# Nanobody design against an Acidobacteriota 2Fe-2S ferredoxin-type domain-containing protein

Target sequence: MAAPTTLFRPFTRLVKITILGKEFEVPENNPLLRCFQYLAPEAISYGRFCWNGECQSCRISFDLGDESASRAAISCKLMVQDGMRINGLTSEIRYGLRTLDLPKADE

Starting nanobody, numbered sequentially along the chain: QVQLQESGGGLVQAGGSLRLSCAASGRTSSLYFMGWFRQAPGKEREFVATVFLRYDLTVYADFVKGRFTLSRDNAKNMVYLQMNSLKPEDTAVYYCGASRRGQIVTSPEGYDYWGQGTQVTVSS

In silico complex, binder last:
């Protein structure tokens, strides 16, 4: 467990995910929304996210590879996995990640 | 713009220690990561260690195995790489890099600014 004053859960390595086809390295052992915060700390930190699963603003859809089914989840409660492919984002998440030069989410 | 200056390289015998320093100047408030890479002759730049400046979180390459420690001076935009138990395989030019984006920090493509490098030579 992370120390009480530490924002991130403990990690020693980064795992690879894709967001709309673009690759990123994010902390292991952390919820996906925390990994988005790692990538875009200002926008995600000041975004309207509840961080407790109630508001649904952090919803995403993802799969784990070409033969896996796409699933919806709330990223504040979804622990990151190596190889996660994030294929759908809410408007709130897309805006929070605007500095990452992501492709349009139409796909 | 950001300028990076490395120092602290040199010649050391196997088993010895060195401390590398990297000073950042310019528009440093936009930086998310500062870290170290190394490049041996004929090889590509290889990730060593990086720190996420906002949260003071560090990541090390697997080969480090506790031999190197990344630290920083909170009052300055300085990062240090303490290298202990040095091996001849650690011989390389060590580069300080800095990133304004947190995309991929274990590859050189994730870094926007680089220093000129400092040579570390470990004799057997």
């Amino acid at each position: 467990m992370a120390a009480p004053t530490t924002l991130f859960r403990p990690f020693t390595r980064l795992v690879k995910i894709t967001i709309l086809g673009k690759e990123f390295e994010v902390p292991e052992n952390n919820p996906l929304l925390r990994c988005f915060q790692y990538l875009a700390p200002e926008a995600i930190s000041y975004g309207r996210f509840c961080w407790n699963g109630e508001c649904q603003s952090c919803r995403i859809s993802f799969d784990l590879g070409d033969e896996s089914a796409s699933r919806a989840a709330i990223s504040c409660k979804l622990m990151v996995q190596d190889g996660m492919r994030i294929n759908g984002l809410t408007s709130e998440i897309r805006y929070g990640l605007r500095t990452l030069d992501l492709p349009k989410a139409d796909e | 713009q950001v300028q990076l200056q490395e120092s602290g390289g040199g010649l050391v015998q196997a088993g010895g220690s060195l401390r590398l320093s990297c000073a950042a100047s310019g528009r440093t408030s936009s930086l998310y990561f500062m870290g170290w890479f190394r490049q041996a002759p004929g090889k590509e730049r290889e990730f060593v260690a990086t720190v996420f400046l906002r949260y003071d979180l560090t990541v090390y390459a697997d080969f480090v195995k506790g031999r190197f420690t990344l630290s920083r001076d909170n009052a300055k935009n300085m990062v240090y790489l303490q290298m202990n138990s040095l091996k001849p395989e650690d011989t390389a030019v060590y580069y300080c890099g800095a990133s304004r984006r947190g995309q991929i920090v274990t590859s050189p493509e994730g870094y926007d600014y680089w220093g000129q490098g400092t040579q570390v030579t470990v004799s057997s």

All structures and binding outcomes here are computed predictions, not measurements.

## Trial 1

Q: The starting design is the first template, meaning the best design so far. Its CDR3 residue G102 only grazes target L39. Does changing G to S at position 102 tighten its hold?

A: Seemingly not; the predicted grip loosens, and the variant has no reliable docked position. The loop may need glycine's flexibility or small size here.

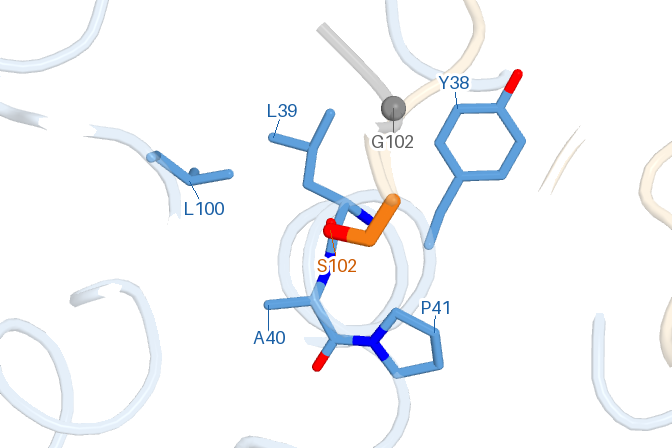
G to S at 102, overlaid on the template's pose near target L39, with the old side chain gray, the new one orange and target residues blue. Dashes in these pictures mark polar contacts in a single prediction; some don't hold up in repeat predictions, and the text doesn't count them.

## Trial 2

Q: Binder F52 in CDR2 rests against target Y38 and P41, while V105 in CDR3 makes a backbone hydrogen bond to target E25. How do F to N at position 52 and V to P at position 105 alter the interaction?

A: The predicted interaction is greatly enhanced, and this becomes the template. N52 still touches target Y38 and adds a hydrogen bond to its backbone. P105 gives up valine's bond but lies against target L14 and E25. Binder L57 gains contact with target Y38, and binder Y55 trades target L7 for T5. A new polar anchor and a stiffer CDR3 could both help, but their effects cannot be separated.

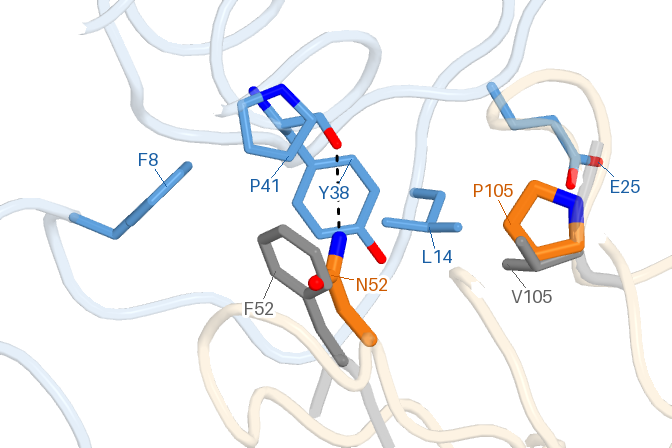
F to N at 52 and V to P at 105, with target L14, E25, Y38 and P41.

## Trial 3

Q: Binder Y55 in CDR2 contacts target T5, F8, Q37 and P41 and hydrogen-bonds to S45. Binder G102 skims target F24, L39 and L100. Would skipping Y to W at position 55 with G to R at position 102 mean missing a better binder?

A: No; predicted binding declines sharply, and no trustworthy pose emerges. Tryptophan lacks the hydroxyl and arginine adds bulk and charge, so either could be responsible.

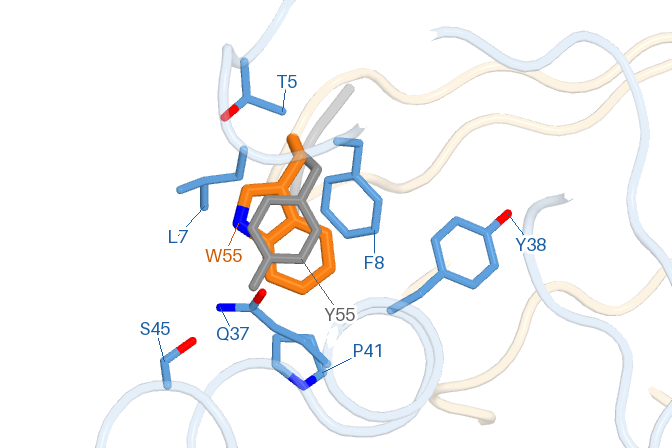
Y to W at 55, overlaid on the template's pose near target F8, Q37, P41 and S45.

## Trial 4

Q: Binder F33 in CDR1 leans on target Y38, and L57 in CDR2 touches target T5, F8, F11 and Y38. Do F to Y at position 33 and L to G at position 57 give a tighter hold?

A: Seemingly not; the modelled grip is far looser, and the binder's placement is uncertain. The added hydroxyl may fit poorly beside target Y38, or glycine may leave the aromatic patch uncovered and CDR2 too floppy.

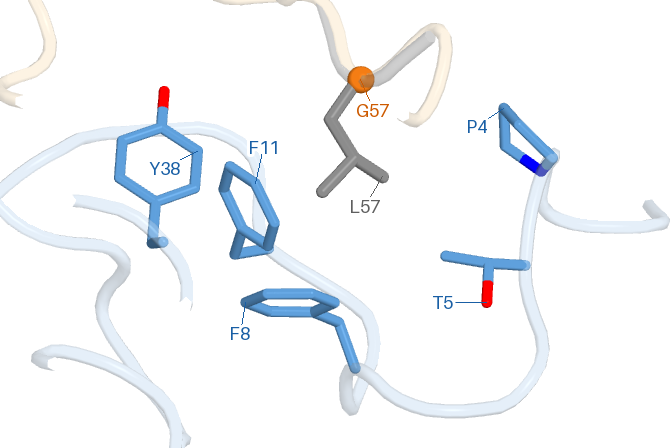
L to G at 57, overlaid on the template's pose near target T5, F8, F11 and Y38.

## Trial 5

Q: Binder F33 meets target Y38, and G102 sits at the edge of target F24, L39 and L100. What do F to Y at position 33 and G to D at position 102 do to the interaction?

A: The computed interaction is greatly diminished, with no dependable pose. Aspartate would bring a charge close to nonpolar residues, although the tyrosine, shared with trial 4, is also a suspect.

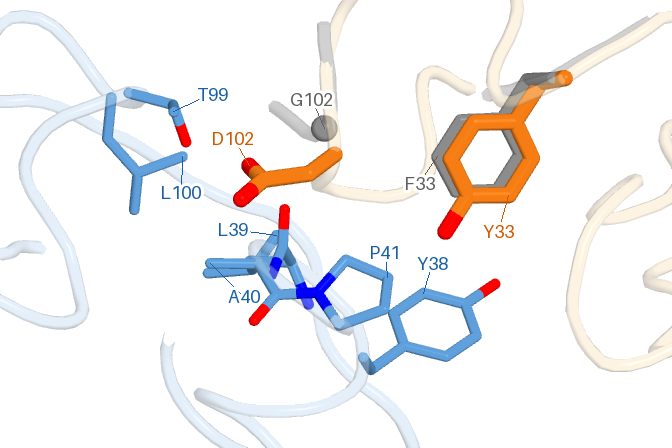
G to D at 102 and F to Y at 33, overlaid on the template's pose near target Y38, L39 and L100.

## Trial 6

Q: In CDR2, binder D56 just brushes target P4, and V59 sits against target F11 and L14. Would leaving out D to P at position 56 with V to I at position 59 lose a better binder?

A: No; predicted binding falls steeply, and the complex cannot be modelled with confidence. Proline may distort the loop, or isoleucine may crowd a snug contact.

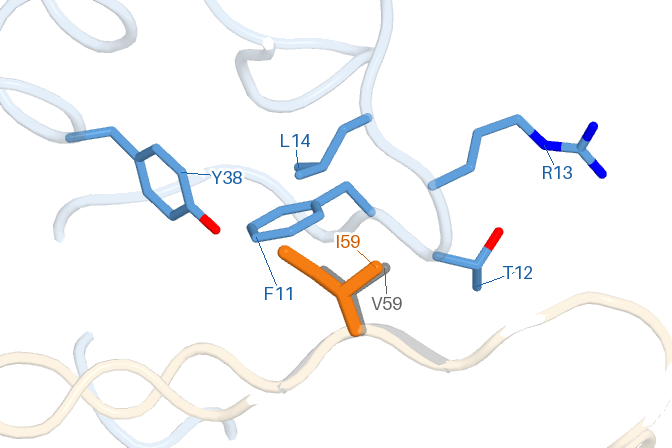
V to I at 59, overlaid on the template's pose near target F11 and L14.

## Trial 7

Q: Binder G102 lightly touches target F24, L39 and L100. T106 in CDR3 lies against target E25, hydrogen-bonding through both backbone and side chain. Does the variant with G to R at position 102 and T to I at position 106 hold on more tightly?

A: Seemingly not; its predicted grip is much weaker, and it finds no convincing pose. Arginine may not fit the glycine site, and isoleucine puts nonpolar bulk beside an acid. Neither change is isolated.

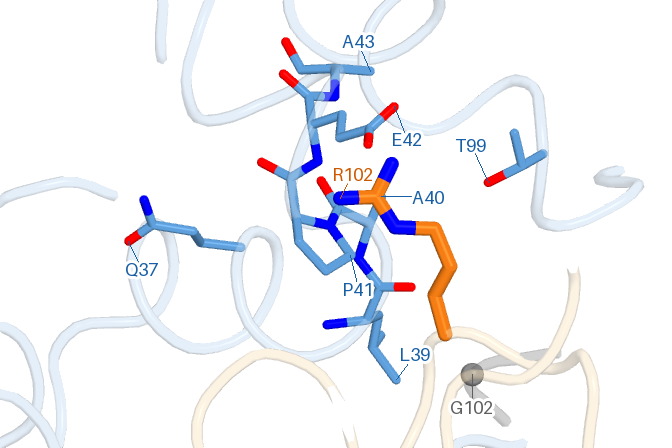
G to R at 102, overlaid on the template's pose near target L39, P41 and E42.

## Trial 8

Q: Binder T106 touches target E25 and makes two hydrogen bonds to it. How does T to A at position 106, on its own, alter the interaction?

A: The predicted interaction is enhanced, and the change joins the template. A106 keeps only the backbone bond, but binder S107 now hydrogen-bonds to target E25, and binder Y32 to target E42. Binder Y55 loses contact with target T5, as does binder P105 with target E25. The smaller side chain may let CDR3 settle so that serine takes over threonine's role.

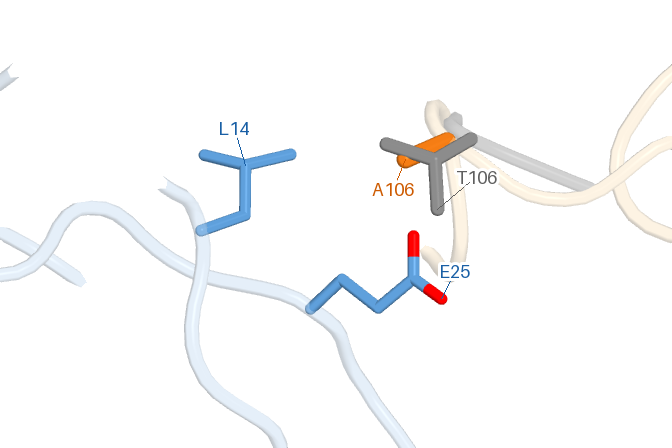
T to A at 106, with target L14 and E25.

## Trial 9

Q: Binder F33 rests on target Y38. Binder Y55 contacts target F8, Q37 and P41 and hydrogen-bonds to Q37 and S45. Would dropping F to H at position 33 with Y to M at position 55 mean missing a better binder?

A: No; computed binding declines greatly. H33 leaves target Y38 and only grazes P41, while M55 moves to target E42, S45 and Y46 without tyrosine's hydrogen bonds. Binder Y32 also loses its bond to target E42. Giving up two aromatic contacts probably weakens the hold on this helical region.

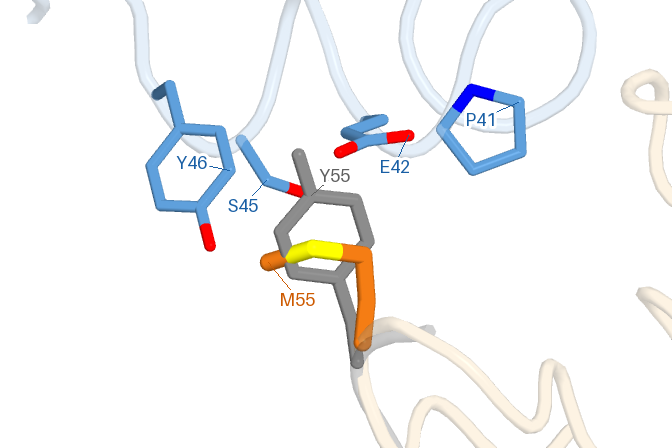
Y to M at 55 near target E42, S45 and Y46, with the old binder laid onto the new pose.

## Trial 10

Q: Binder I104 in CDR3 lies along target strand residues F24 and E25. Does I to P at position 104 tighten the grip?

A: Seemingly not; the predicted grip loosens greatly. P104 reaches only target F24. Binder Q103 loses its contact with F24 and its bond to the target E23 backbone, and binder L57 loses target T5. A second proline beside P105 probably bends CDR3 out of alignment with the strand.

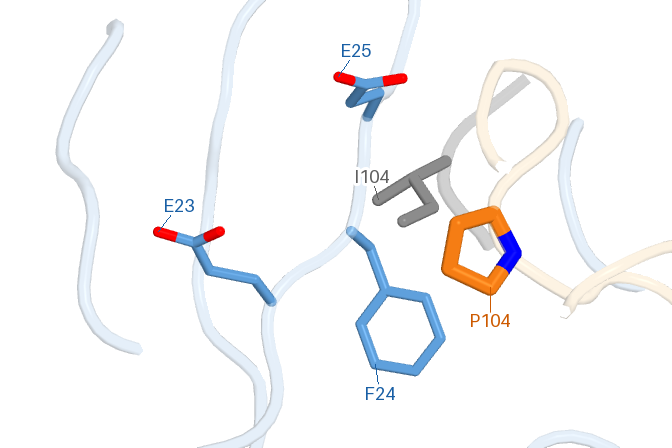
I to P at 104, with target E23, F24 and E25.

## Trial 11

Q: Binder S107 in CDR3 hydrogen-bonds to target E25. What does S to R at position 107 do to the interaction?

A: It leaves the predicted interaction about the same, so the template keeps serine. R107 forms salt bridges with target E23 and E25 but approaches the positive target K16, and binder Y55 picks up target L7. Repulsion and the cost of stripping water from charges may cancel the gains.

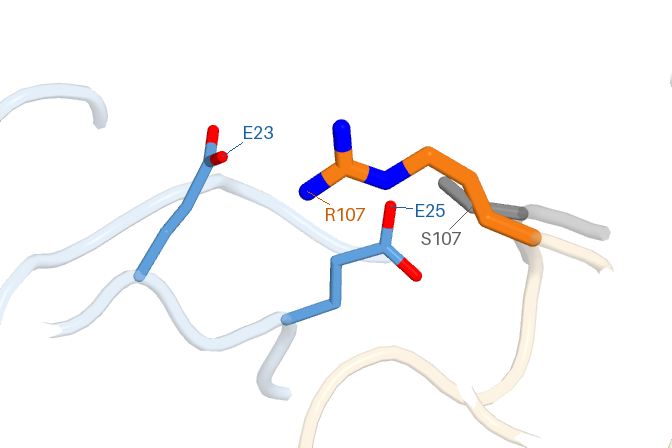
S to R at 107, with target E23 and E25.

## Trial 12

Q: Binder Y55 touches target F8, Q37 and P41 and bonds to Q37 and S45, while G102 skims target F24, L39 and L100. Would omitting Y to F at position 55 with G to S at position 102 lose a better binder?

A: No; modelled binding drops sharply, with no reliable pose. Phenylalanine keeps the ring but cannot make the hydrogen bonds. However, serine at 102 is unfavorable by itself in trial 1, so the missing hydroxyl cannot take all the blame.

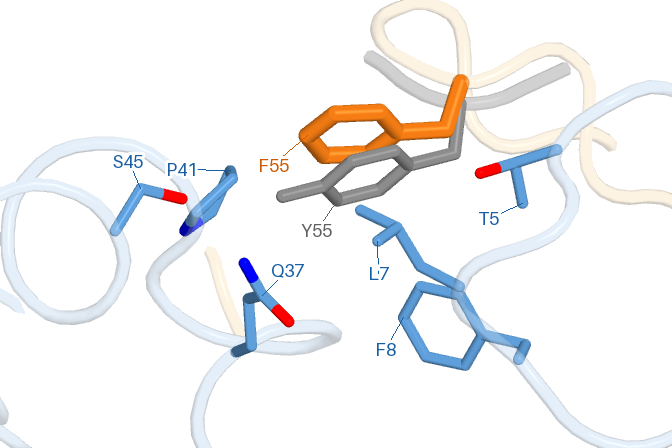
Y to F at 55, overlaid on the template's pose near target F8, Q37, P41 and S45.

## Trial 13

Q: Binder L57 covers target T5, F8, F11 and Y38, and I104 touches target F24 and E25. Do L to S at position 57 and I to R at position 104 give a firmer hold?

A: Seemingly not; the predicted grip stays similar, and the template stands. S57 only brushes target F11 and Y38. R104 lies along target E23, F24 and E25 and forms a salt bridge with E25, though close to the like charge of target K16. A gain at 104 may offset a loss at 57, or both changes may matter little.

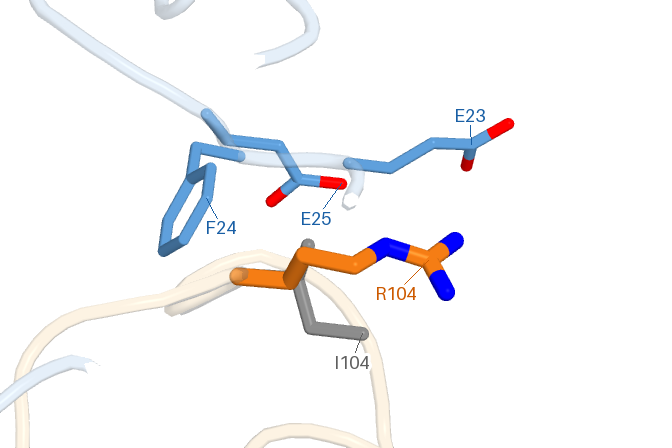
I to R at 104, with target E23, F24 and E25.

## Trial 14

Q: Binder D56 makes only glancing contact with target P4. How does D to V at position 56 alter the interaction?

A: The predicted interaction is greatly diminished, and no credible pose remains. So faint a contact does not explain this. Aspartate may support a CDR2 turn that branched valine fits poorly.

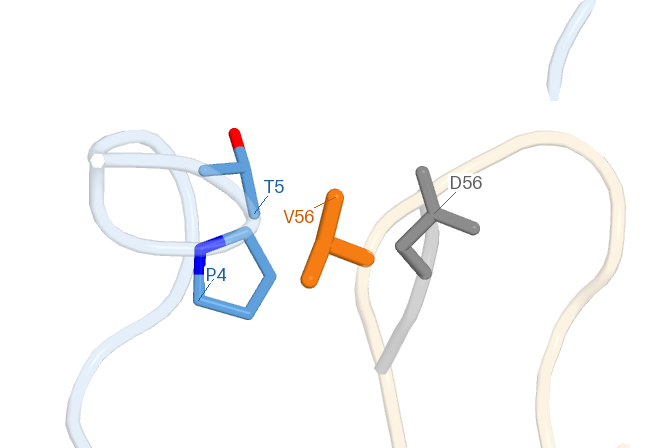
D to V at 56, overlaid on the template's pose near target P4 and T5.

## Trial 15

Q: Binder D56 grazes target P4. Q103 in CDR3 touches target F24 and hydrogen-bonds to the backbones of E23 and E25. Would passing over D to R at position 56 with Q to F at position 103 mean missing a better binder?

A: No; predicted binding declines steeply, and the pose shifts. R56 has no lasting target contact. F103 meets target F24 and L100 and keeps the E25 backbone bond, but not the bond to E23. Binder N52 loses its bond to target Y38, and binder Y55 no longer rests against target Q37. Either change could be unseating these anchors.

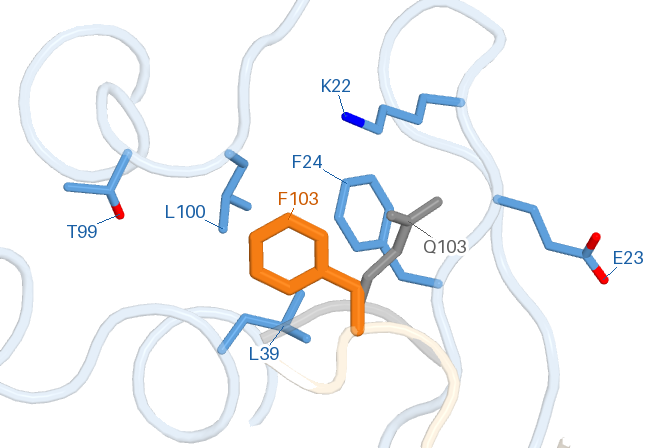
Q to F at 103, with target E23, F24 and L100.

## Trial 16

Q: Binder Y55 sits among target F8, Q37 and P41, with hydrogen bonds to Q37 and S45. Does Y to R at position 55 alone make it hold on more tightly?

A: Seemingly not; the computed grip is far weaker, and the pose is doubtful. Even with acidic target E42 nearby, a flexible charged chain apparently cannot replace a flat ring tipped with a hydroxyl.

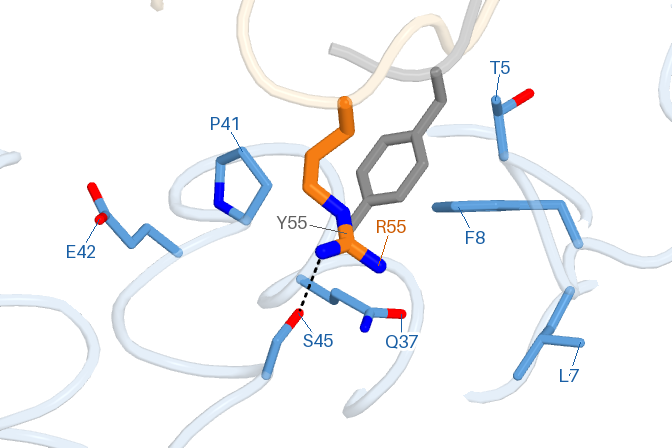
Y to R at 55, with target F8, Q37, P41, E42 and S45.

## Trial 17

Q: Binder Y55 contacts target F8, Q37, P41 and S45, and A106 bonds through its backbone to target E25. How do Y to V at position 55 and A to Y at position 106 affect the interaction?

A: The predicted interaction is greatly diminished, with no settled pose. Valine lacks tyrosine's reach and hydroxyl, while a large ring at 106 may crowd target E25. Either could account for the loss.

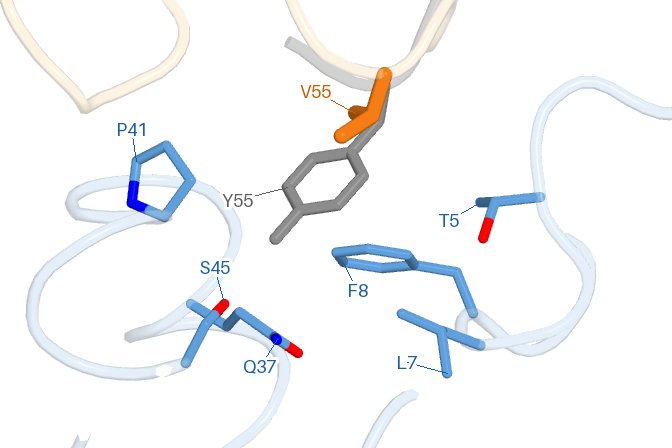
Y to V at 55, overlaid on the template's pose near target F8, Q37, P41 and S45.

## What the target wants

The best design is the template from trial 8, carrying F to N at position 52, V to P at position 105 and T to A at position 106. Its modelled interface is confident, and it is predicted to bind far better than the start.

Final sequence: QVQLQESGGGLVQAGGSLRLSCAASGRTSSLYFMGWFRQAPGKEREFVATVNLRYDLTVYADFVKGRFTLSRDNAKNMVYLQMNSLKPEDTAVYYCGASRRGQIPASPEGYDYWGQGTQVTVSS

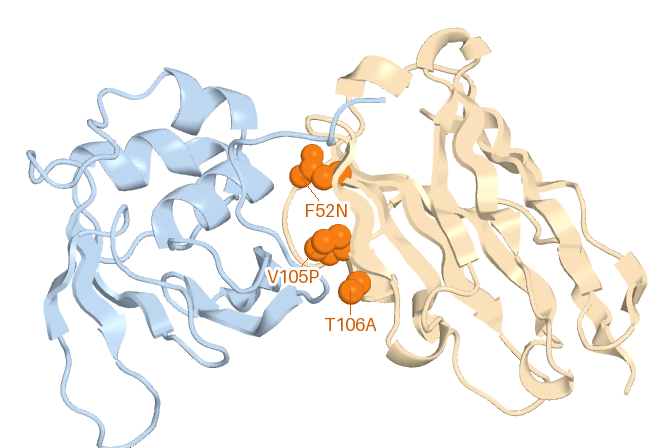
The final complex, with the target pale blue, the binder pale orange and the side chains that differ from the start as orange spheres.

Around the target's Y38 and P41, the predictions favor rings mixed with well-placed polar groups: binder F33 against Y38, N52 bonded to its backbone, and Y55 reaching Q37 and S45. Binder Y32 and R54 engage target E42. Nonpolar L57 and V59 cover the patch around target F8, F11 and L14, although serine at 57 is tolerated alongside arginine at 104.

Along the target's E23 to E25 strand, the predictions favor a CDR3 that preserves hydrogen bonds: Q103 to the backbone, and a small A106 followed by S107 to E25. Proline suits position 105, at least together with N52, but not position 104. Designs with extra arginine salt bridges here show no net predicted gain.

The predictions argue against replacing binder Y55, D56 or G102, even though the last two hardly meet the target. Replacing F33 and adding bulk at 106 also look risky, but that evidence comes only from paired changes.